A lysine sits at the heart of this site on the protein with UniProt accession Q2FT37. The starting antibody Fv surrounds it with aromatic rings and meets its charge with a glutamate.

Target: MGHHLKRVVSPKSWGIPRKTDKFVTKTSPGPHNKNALPIVVWARDQMGIVRNMKEAKHVLREREIIVNGRPVRHPDMGIGIFDIVSIPKSGKHYRILRDKKGRHVTIPIDEDAASSRLVKITNKTIVKGGRIQLNLRDGSNVLTDKQYKSGDSIVLSLKEGQKNEIIDHFPFQPGNMAMIIGGKHSGVVGRIIEHIPVPGSLPNRVILKDESSGESFETIDEYVVMVGRESPAIDRWGIEE

Starting Fv: VH: QVQLVQSGAEVKKPGASVKVSCKASGYTFTGYYMHWVRQAPGQGLEWVGWINPNSGGTFYAQKFRGRVTMTRDTSISTAYMELSRLRSDDTAVYYCAREGYDFWSGYSDYWGRGTLVTVSS VL: QAVLTQPPSVSGAPGQRVTISCTGSSSNIGAGYDVHWYQQLPGTAPKLLIYGNSNRPSGVPDRFSGSKSGTSASLAITGLQAEDEADYYCQSYDSSLRGYVFGGGTQLTVL

In silico complex, binder last:
Amino acid sequence: MGHHLKRVVSPKSWGIPRKTDKFVTKTSPGPHNKNALPIVVWARDQMGIVRNMKEAKHVLREREIIVNGRPVRHPDMGIGIFDIVSIPKSGKHYRILRDKKGRHVTIPIDEDAASSRLVKITNKTIVKGGRIQLNLRDGSNVLTDKQYKSGDSIVLSLKEGQKNEIIDHFPFQPGNMAMIIGGKHSGVVGRIIEHIPVPGSLPNRVILKDESSGESFETIDEYVVMVGRESPAIDRWGIEE
Amino acid sequence: QVQLVQSGAEVKKPGASVKVSCKASGYTFTGYYMHWVRQAPGQGLEWVGWINPNSGGTFYAQKFRGRVTMTRDTSISTAYMELSRLRSDDTAVYYCAREGYDFWSGYSDYWGRGTLVTVSS
Amino acid sequence: QAVLTQPPSVSGAPGQRVTISCTGSSSNIGAGYDVHWYQQLPGTAPKLLIYGNSNRPSGVPDRFSGSKSGTSASLAITGLQAEDEADYYCQSYDSSLRGYVFGGGTQLTVL
Repeated sequence: MGHHLKRVVSPKSWGIPRKTDKFVTKTSPGPHNKNALPIVVWARDQMGIVRNMKEAKHVLREREIIVNGRPVRHPDMGIGIFDIVSIPKSGKHYRILRDKKGRHVTIPIDEDAASSRLVKITNKTIVKGGRIQLNLRDGSNVLTDKQYKSGDSIVLSLKEGQKNEIIDHFPFQPGNMAMIIGGKHSGVVGRIIEHIPVPGSLPNRVILKDESSGESFETIDEYVVMVGRESPAIDRWGIEE
Repeated sequence: QVQLVQSGAEVKKPGASVKVSCKASGYTFTGYYMHWVRQAPGQGLEWVGWINPNSGGTFYAQKFRGRVTMTRDTSISTAYMELSRLRSDDTAVYYCAREGYDFWSGYSDYWGRGTLVTVSS
Repeated sequence: QAVLTQPPSVSGAPGQRVTISCTGSSSNIGAGYDVHWYQQLPGTAPKLLIYGNSNRPSGVPDRFSGSKSGTSASLAITGLQAEDEADYYCQSYDSSLRGYVFGGGTQLTVL
């Protein structure tokens, strides 16, 4: 067992007690980087729906848990913010969000809400044939013939026959709603006031107005995920102010 | 032995709220979802929603969304269902029912005896 | 109207075999969701009889059996006894209603 993370150094975003076990499951490489929550930690520790690793492996072998439209095979597969976790046999669906303390929380959602996922565009690449590859924050990518910008969010269908079709778009621009996914203001929902480009290798800055307090604050563009245009889209994602 | 002990019958006027309790014993409360199901007099069963006592997550039937709140207190192994803005057609026996260990199938293996809620003017 | 359709009543003599149908649609049973069956004796809470289409929990006699085919399910009771007189409900999940649904119930009378 050479690939386990000591529990005391596990990310706080996992929302597990750090000092109760010596070691926890280490997240395998994949979407969501080091802040990803292993599916076994989610199922056993957060949800209480499996009792131990043996049961988790059995459940995964049976393809009982679907993440973003694909069965999870490995207990160390990572999940993160805005992921859709489904248990189709019992009709249970969830979205992974973050609370105001930056911890992963699991929100029950219905089938309609579970039929699509929100994802941020981090950059884009021109590939053979002149098509545009959108590279997404979760490490996945999508081909498109349309123009989108880095920092925008898109909504991807998870429906059979329509997987990865872009069905909605939230531009990164003043006036639109965003959620902060890192730093001091993690979990805060705010309206974009200003995007301040910064020359060189330093992160660009973003000024937002916190919708709940009315106060302005600053963060970096890496931490900003667009969740709507005007306020109506906030309800679509189950985000609490 | 698994037991689900529900609070006693209630009589309410239209527009009021009612909160029904369901105390669990004989098993690990946080390891099983809890469903609420109602039955109007002489009628069939109607699903209201569920709560995961471990996470606190809830999911309600669309008909009750906005009027029902399900909560729990893990320190006393008790689930609650609160229904607000009561109408006469909310008169029913309200059952709590534990979801079976095979979480993946969505069946209810143990039921409380029910709580009669009567809504009359 | 119940999403899962059951006959309102069935009857049988002691020792006979009866079946109770549960007819669904492409949004529930036809989508592959499991069917569960409950027995409700007069004045009592429902009791689990069959889960996962055909599984009997401990304590349920083997004269009760369940099956599922296409968009429908069936509960069979053999060797009918007087104490089987009860209401019987099927249950499944419905993706259109986004929730669990019960059949309208079947009153079994033992003649």

Every structure here, like every gain, loss or tie, is a computational estimate rather than a measurement. Numbering runs sequentially along each chain, not by an antibody scheme.

That lysine is target Lys92. Heavy-chain Tyr33, Trp50 and Phe103 lie against it, heavy-chain Glu99 forms the salt bridge, and light-chain Tyr100 adds a hydrogen bond. Elsewhere, heavy-chain Trp104 covers a hydrophobic patch that includes target Ile49, Val59 and Ile87, while CDR-L3 reaches an acidic stretch beginning at target Asp110. Each variant is built on the best design so far, which I call the reference.

Variant 1 combines heavy-chain G31D and W104Y with light-chain R98S, and is predicted to be very harmful. In the reference, heavy-chain Gly31 only grazes target Gly48 and Arg51, heavy-chain Trp104 fills the hydrophobic patch, and light-chain Arg98 forms salt bridges with target Asp110 and Asp112. A smaller ring and a lost charge could both cost something, but the variant cannot be placed reliably on the target, so no single substitution can be blamed.

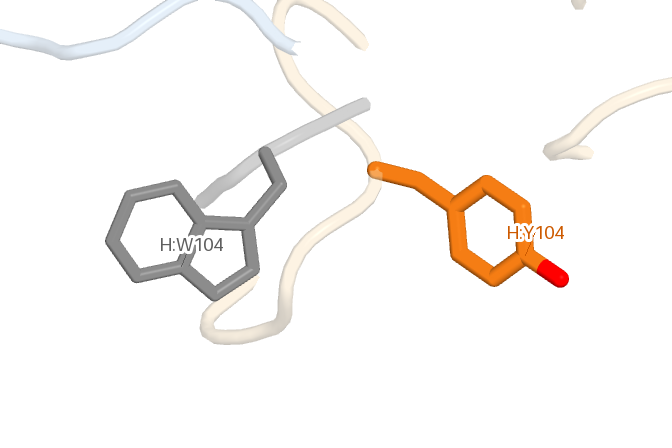
Heavy-chain W104Y with the old binder overlaid on the new pose, the old side chain in gray and the new in orange; target residues, blue in close-ups, are too distant to appear. These views use one predicted model apiece and draw its polar contacts as dashes; a bond that most other predictions lack is treated as absent in the text.

Variant 2, heavy-chain N54T, is computed to be favorable and becomes the reference. In CDR-H2, Asn54 hydrogen-bonds to the backbone of target Gln46 and rests against target Met47 and Gly48. Threonine keeps the packing but gives up the bond, and heavy-chain Phe103 loses touch with target Ile87. A compact, branched side chain may suit the loop, but the contacts alone do not explain the gain.

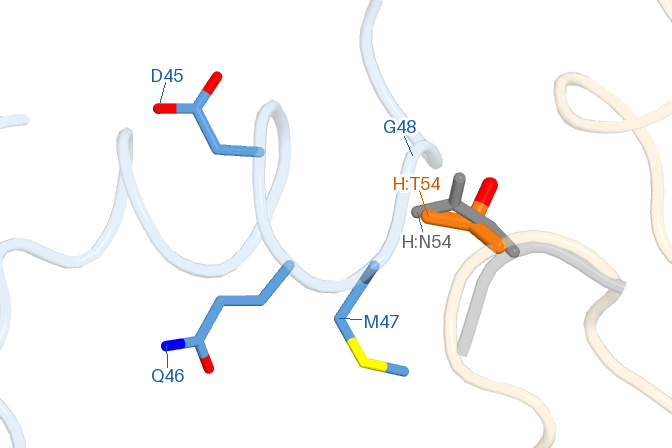
Heavy-chain N54T beside target Asp45, Gln46, Met47 and Gly48.

Variant 3 makes heavy-chain Y101W, F103S and W104F plus light-chain Y100E, a set predicted to be harmful. In the reference CDR-H3, Tyr101 hydrogen-bonds to target Arg51 and Glu55, Phe103 lies on target His58 and Val59, and Trp104 holds the hydrophobic patch. The variant docks differently: its Trp101 meets target Asp145 and Gln147, its Ser103 hardly engages, and its Phe104 settles by target Tyr148 and Ile167. Light-chain Glu100 keeps none of the tyrosine's bonds to target Ser90 and Lys92. Changing so many aromatics together probably spoils the fit to the original site.

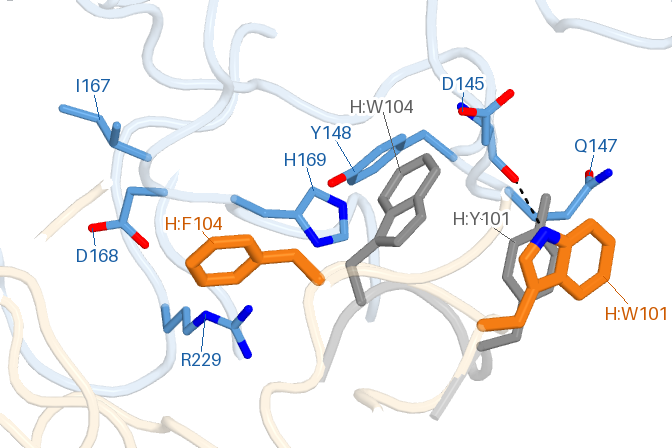
Heavy-chain W104F and Y101W, with the old binder overlaid on the new pose, near target Asp145, Gln147, Tyr148, Ile167, Asp168 and His169.

In variant 4, heavy-chain N52M and F103N join light-chain D34E and S95R, and the result is computed to be strongly unfavorable. Methionine cannot replace the side-chain hydrogen bond from heavy-chain Asn52 to the backbone of target Met47, and asparagine lacks the broad nonpolar face of heavy-chain Phe103. Light-chain Asp34 and Ser95 merely brush target Lys89 and Glu111 in the reference. With no trustworthy pose for the variant, the cause stays uncertain.

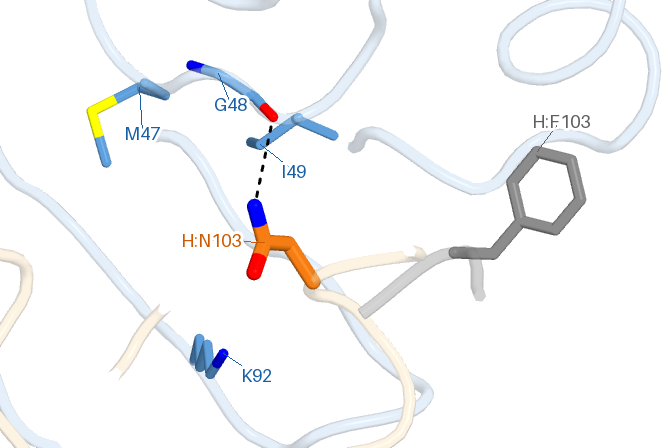
Heavy-chain F103N, with the old binder overlaid on the new pose, near target Met47, Gly48, Ile49 and Lys92.

Variant 5 carries heavy-chain G31E, T54K and Y101E with light-chain R98S. It is predicted to be helpful, and all four substitutions pass into the reference. On the heavy chain, Glu31 forms a salt bridge with target Arg51 that glycine cannot offer, Lys54 stays against target Met47, and Glu101 gives up the tyrosine's contacts with target Arg51 and Glu55.

Light-chain Ser98 loses the arginine's salt bridge to target Asp110 but hydrogen-bonds to the backbone of target Glu111, while heavy-chain Arg65 takes over the bridge. The new charge pair in CDR-H1 is a plausible contributor, although this variant does not isolate it.

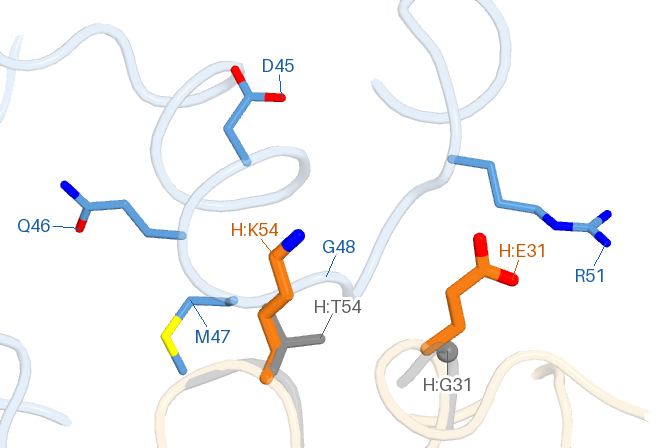
Heavy-chain T54K and G31E with target Asp45, Gln46, Met47, Gly48 and Arg51.

Heavy-chain E31D and W104Y make up variant 6, which is predicted to be harmless but no better, so the reference stays. The shorter heavy-chain Asp31 still reaches target Arg51. Heavy-chain Tyr104 lets go of target Val59 and Ile87 and lies against target Glu64 and Lys89, keeping the backbone-to-backbone hydrogen bond with target Ser90. That bond needs no particular side chain, which may help explain the tolerance here. Since W104Y is also part of variant 1, its surroundings seem to matter.

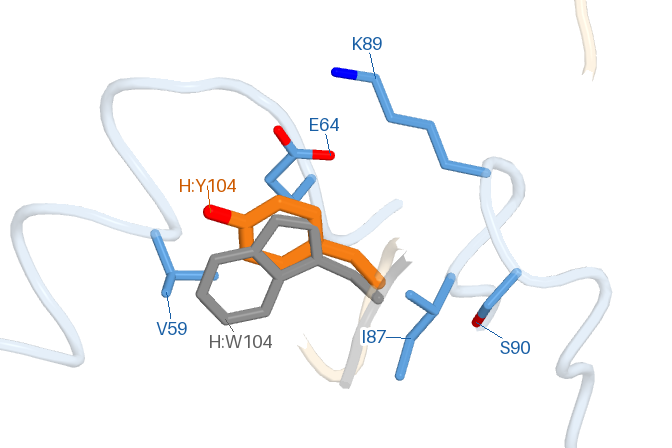
Heavy-chain W104Y among target Val59, Glu64, Ile87, Lys89 and Ser90.

Variant 7 pairs heavy-chain E31D with light-chain S95K and is computed to be neutral, so it is not kept. The salt bridge to target Arg51 again survives the shorter acid. Light-chain Lys95 rests against target Glu111 just as the serine does, without forming a salt bridge. Putting opposite charges near each other does not guarantee that they pair.

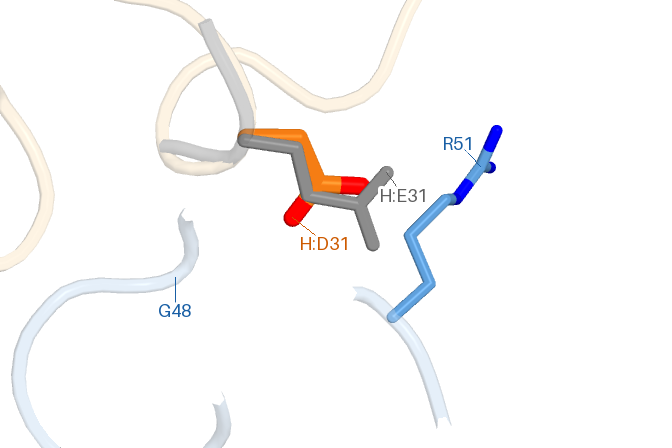
Heavy-chain E31D next to target Gly48 and Arg51.

For variant 8, heavy-chain F103Q and light-chain S95K are together predicted to be harmless, leaving the reference unchanged. Heavy-chain Phe103 contacts target Ile49, Ile87 and Lys92, whereas glutamine retains only Ile49. New packing of heavy-chain Tyr33 on target Ile49 and heavy-chain Trp104 on target Val50 may compensate. Light-chain Lys95 again simply lies against target Glu111.

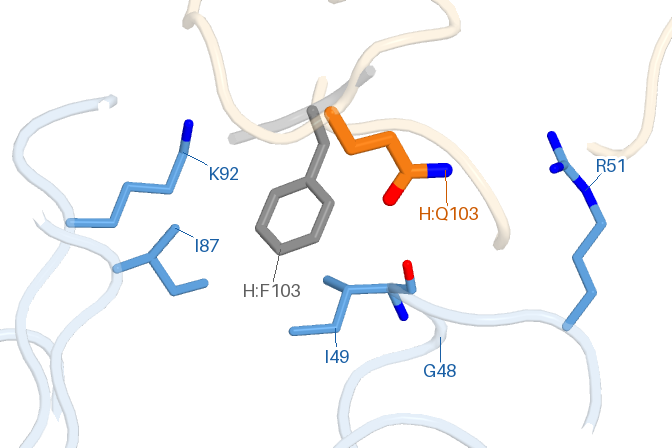
Heavy-chain F103Q with target Gly48, Ile49, Arg51, Ile87 and Lys92.

Variant 9, heavy-chain E31D with D102N, is computed to be slightly favorable and becomes the reference. Heavy-chain Asp31 preserves the salt bridge to target Arg51, and position 102 in CDR-H3 makes no lasting target contact as either residue. Its neighbor Phe103 does gain a backbone hydrogen bond to target Ser90. Removing a charge might subtly adjust the loop, but that bond also appears in the neutral variant 6, so the small gain has no clear source.

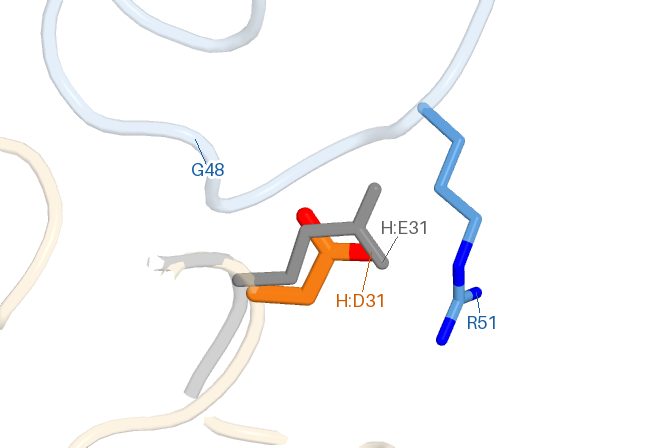
Heavy-chain E31D alongside target Gly48 and Arg51.

Variant 10 applies heavy-chain N102D and light-chain G99H, and is predicted to be harmful. Neither position engages the target consistently before or after, so the effect is presumably indirect. Heavy-chain Phe103 loses its contacts with target Ile87 and Ser90, while CDR-H1 picks up target His3 and Arg7. One possibility is that histidine crowds a spot in CDR-L3 where glycine fits.

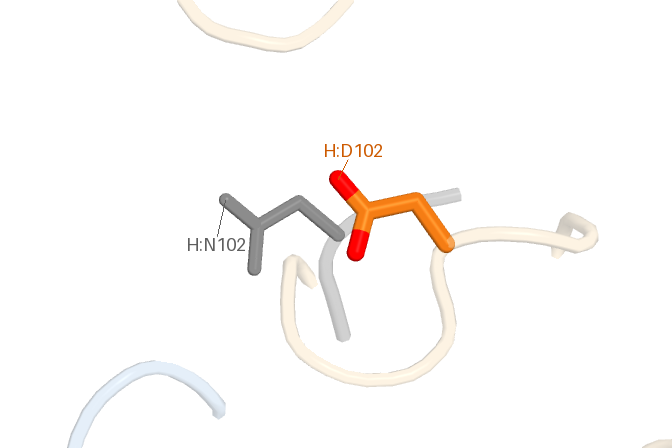
Heavy-chain N102D, with no target residue near enough to show.

Variant 11 is light-chain Y100N alone, computed to be neutral and not carried forward. Asparagine loses the tyrosine's hydrogen bonds to target Lys92 and the backbone of target Ser90. Meanwhile, light-chain Tyr93 gains packing against Ser90 of the target, and heavy-chain Trp104 slips off target Val59. As a single substitution, this is fairly direct evidence that the tyrosine's bonds are dispensable in this model.

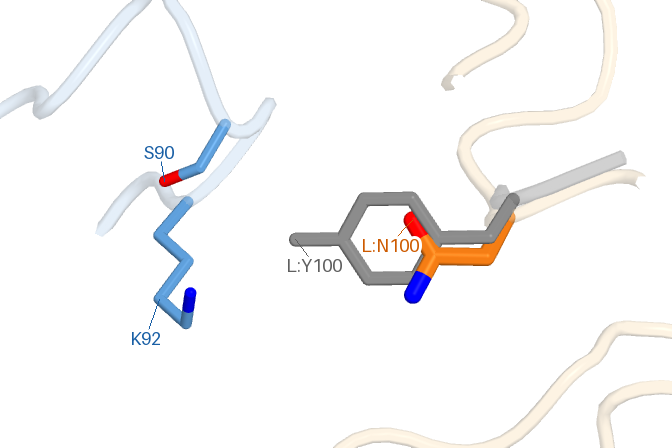
Light-chain Y100N near target Ser90 and Lys92.

With heavy-chain E101D and N102D, variant 12 is predicted to be slightly harmful. Either acid at heavy-chain position 101 only skims target Arg51, and position 102 remains without a stable partner. The contacts offer no explanation for the small loss.

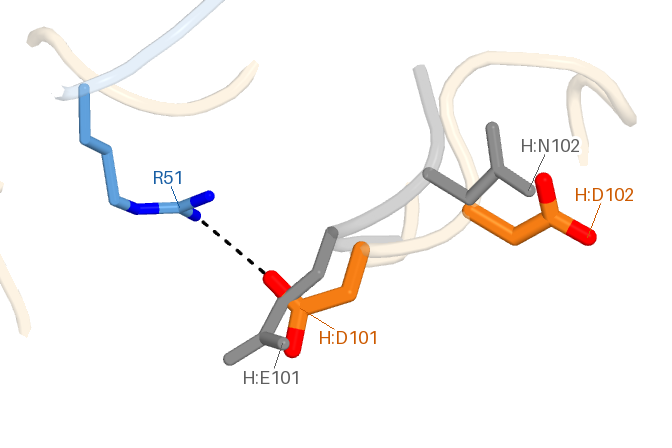
Heavy-chain E101D and N102D with target Arg51.

Variant 13 couples heavy-chain N102D with Y107P and is computed to be highly unfavorable. Neither residue holds onto the target in the reference, yet the variant yields no reliable pose. Proline restricts the backbone and removes an amide hydrogen, so it may distort the base of CDR-H3, which could also miss the support of the tyrosine ring.

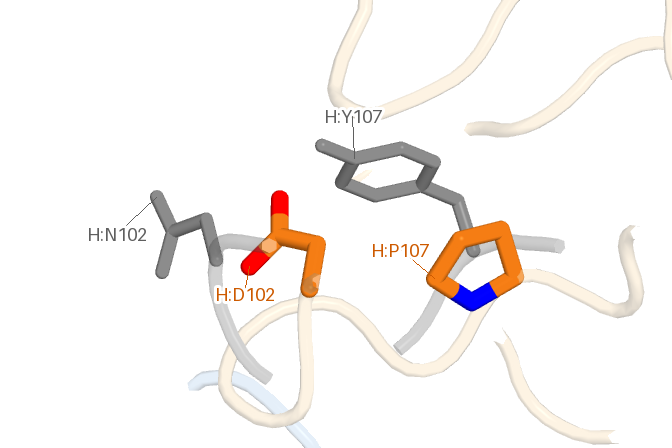
Heavy-chain N102D and Y107P, with no target residue within drawing range.

Variant 14 couples heavy-chain E101P with N102D and is predicted to be harmless, though it does not displace the reference. Proline drops the glutamate's marginal contact with target Arg51, and position 102 stays unengaged. Heavy-chain Phe103 and Trp104 lose packing on target Ile49 and Val59, respectively, at no evident cost. Because N102D is tolerated here, its companion substitutions are the likelier causes of the losses in variants 10, 12 and 13.

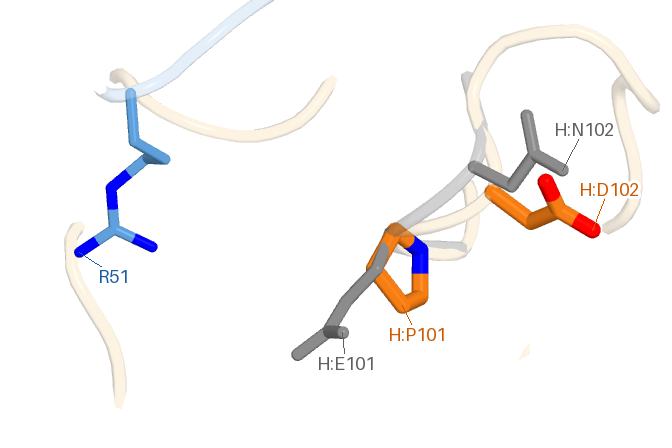
Heavy-chain E101P and N102D with target Arg51.

The best design overall is variant 9, which differs from the start by heavy-chain G31D, N54K, Y101E and D102N and light-chain R98S. It is predicted to be far better than the starting Fv, and its interface is modelled with confidence.

Final Fv: VH: QVQLVQSGAEVKKPGASVKVSCKASGYTFTDYYMHWVRQAPGQGLEWVGWINPKSGGTFYAQKFRGRVTMTRDTSISTAYMELSRLRSDDTAVYYCAREGENFWSGYSDYWGRGTLVTVSS VL: QAVLTQPPSVSGAPGQRVTISCTGSSSNIGAGYDVHWYQQLPGTAPKLLIYGNSNRPSGVPDRFSGSKSGTSASLAITGLQAEDEADYYCQSYDSSLSGYVFGGGTQLTVL

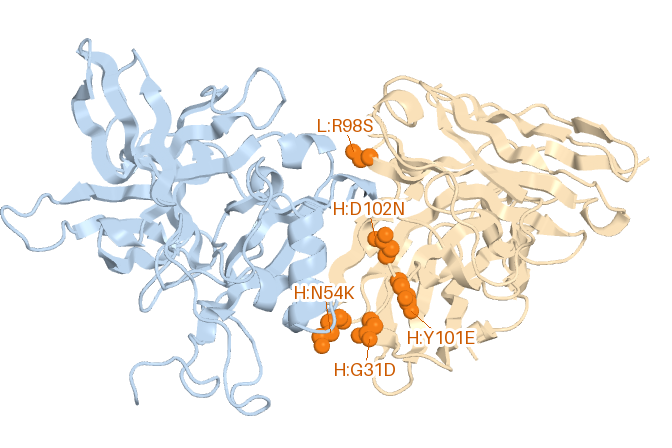
The whole final complex, with the target in pale blue, the binder in pale orange and the side chains that differ from the start as orange spheres.

For this target, the predictions favor aromatic packing and a complementary charge around target Lys92. Heavy-chain Tyr33, Trp50 and Glu99 supply these, and heavy-chain Phe59 extends the surface over target Pro108 and Ile109, although no variant tests those positions. Heavy-chain Phe103 and Trp104 cover the hydrophobic patch and hydrogen-bond to target Ser90, while heavy-chain Asn52 bonds to the backbone of target Met47. At the rim, the best models have an acid of either length at heavy-chain position 31 facing target Arg51, and a small polar residue at light-chain position 98 beside target Asp110 and Glu111.

There is predicted room for heavy-chain Gln103, Tyr104 or Pro101, or light-chain Asn100, each in a separate variant. The predictions disfavor replacing several CDR-H3 aromatics at once, as well as the combinations containing heavy-chain N52M, heavy-chain Y107P or light-chain G99H. The latter two positions have no stable target contact, which suggests preserving the residues that shape the loops as carefully as those that meet the target.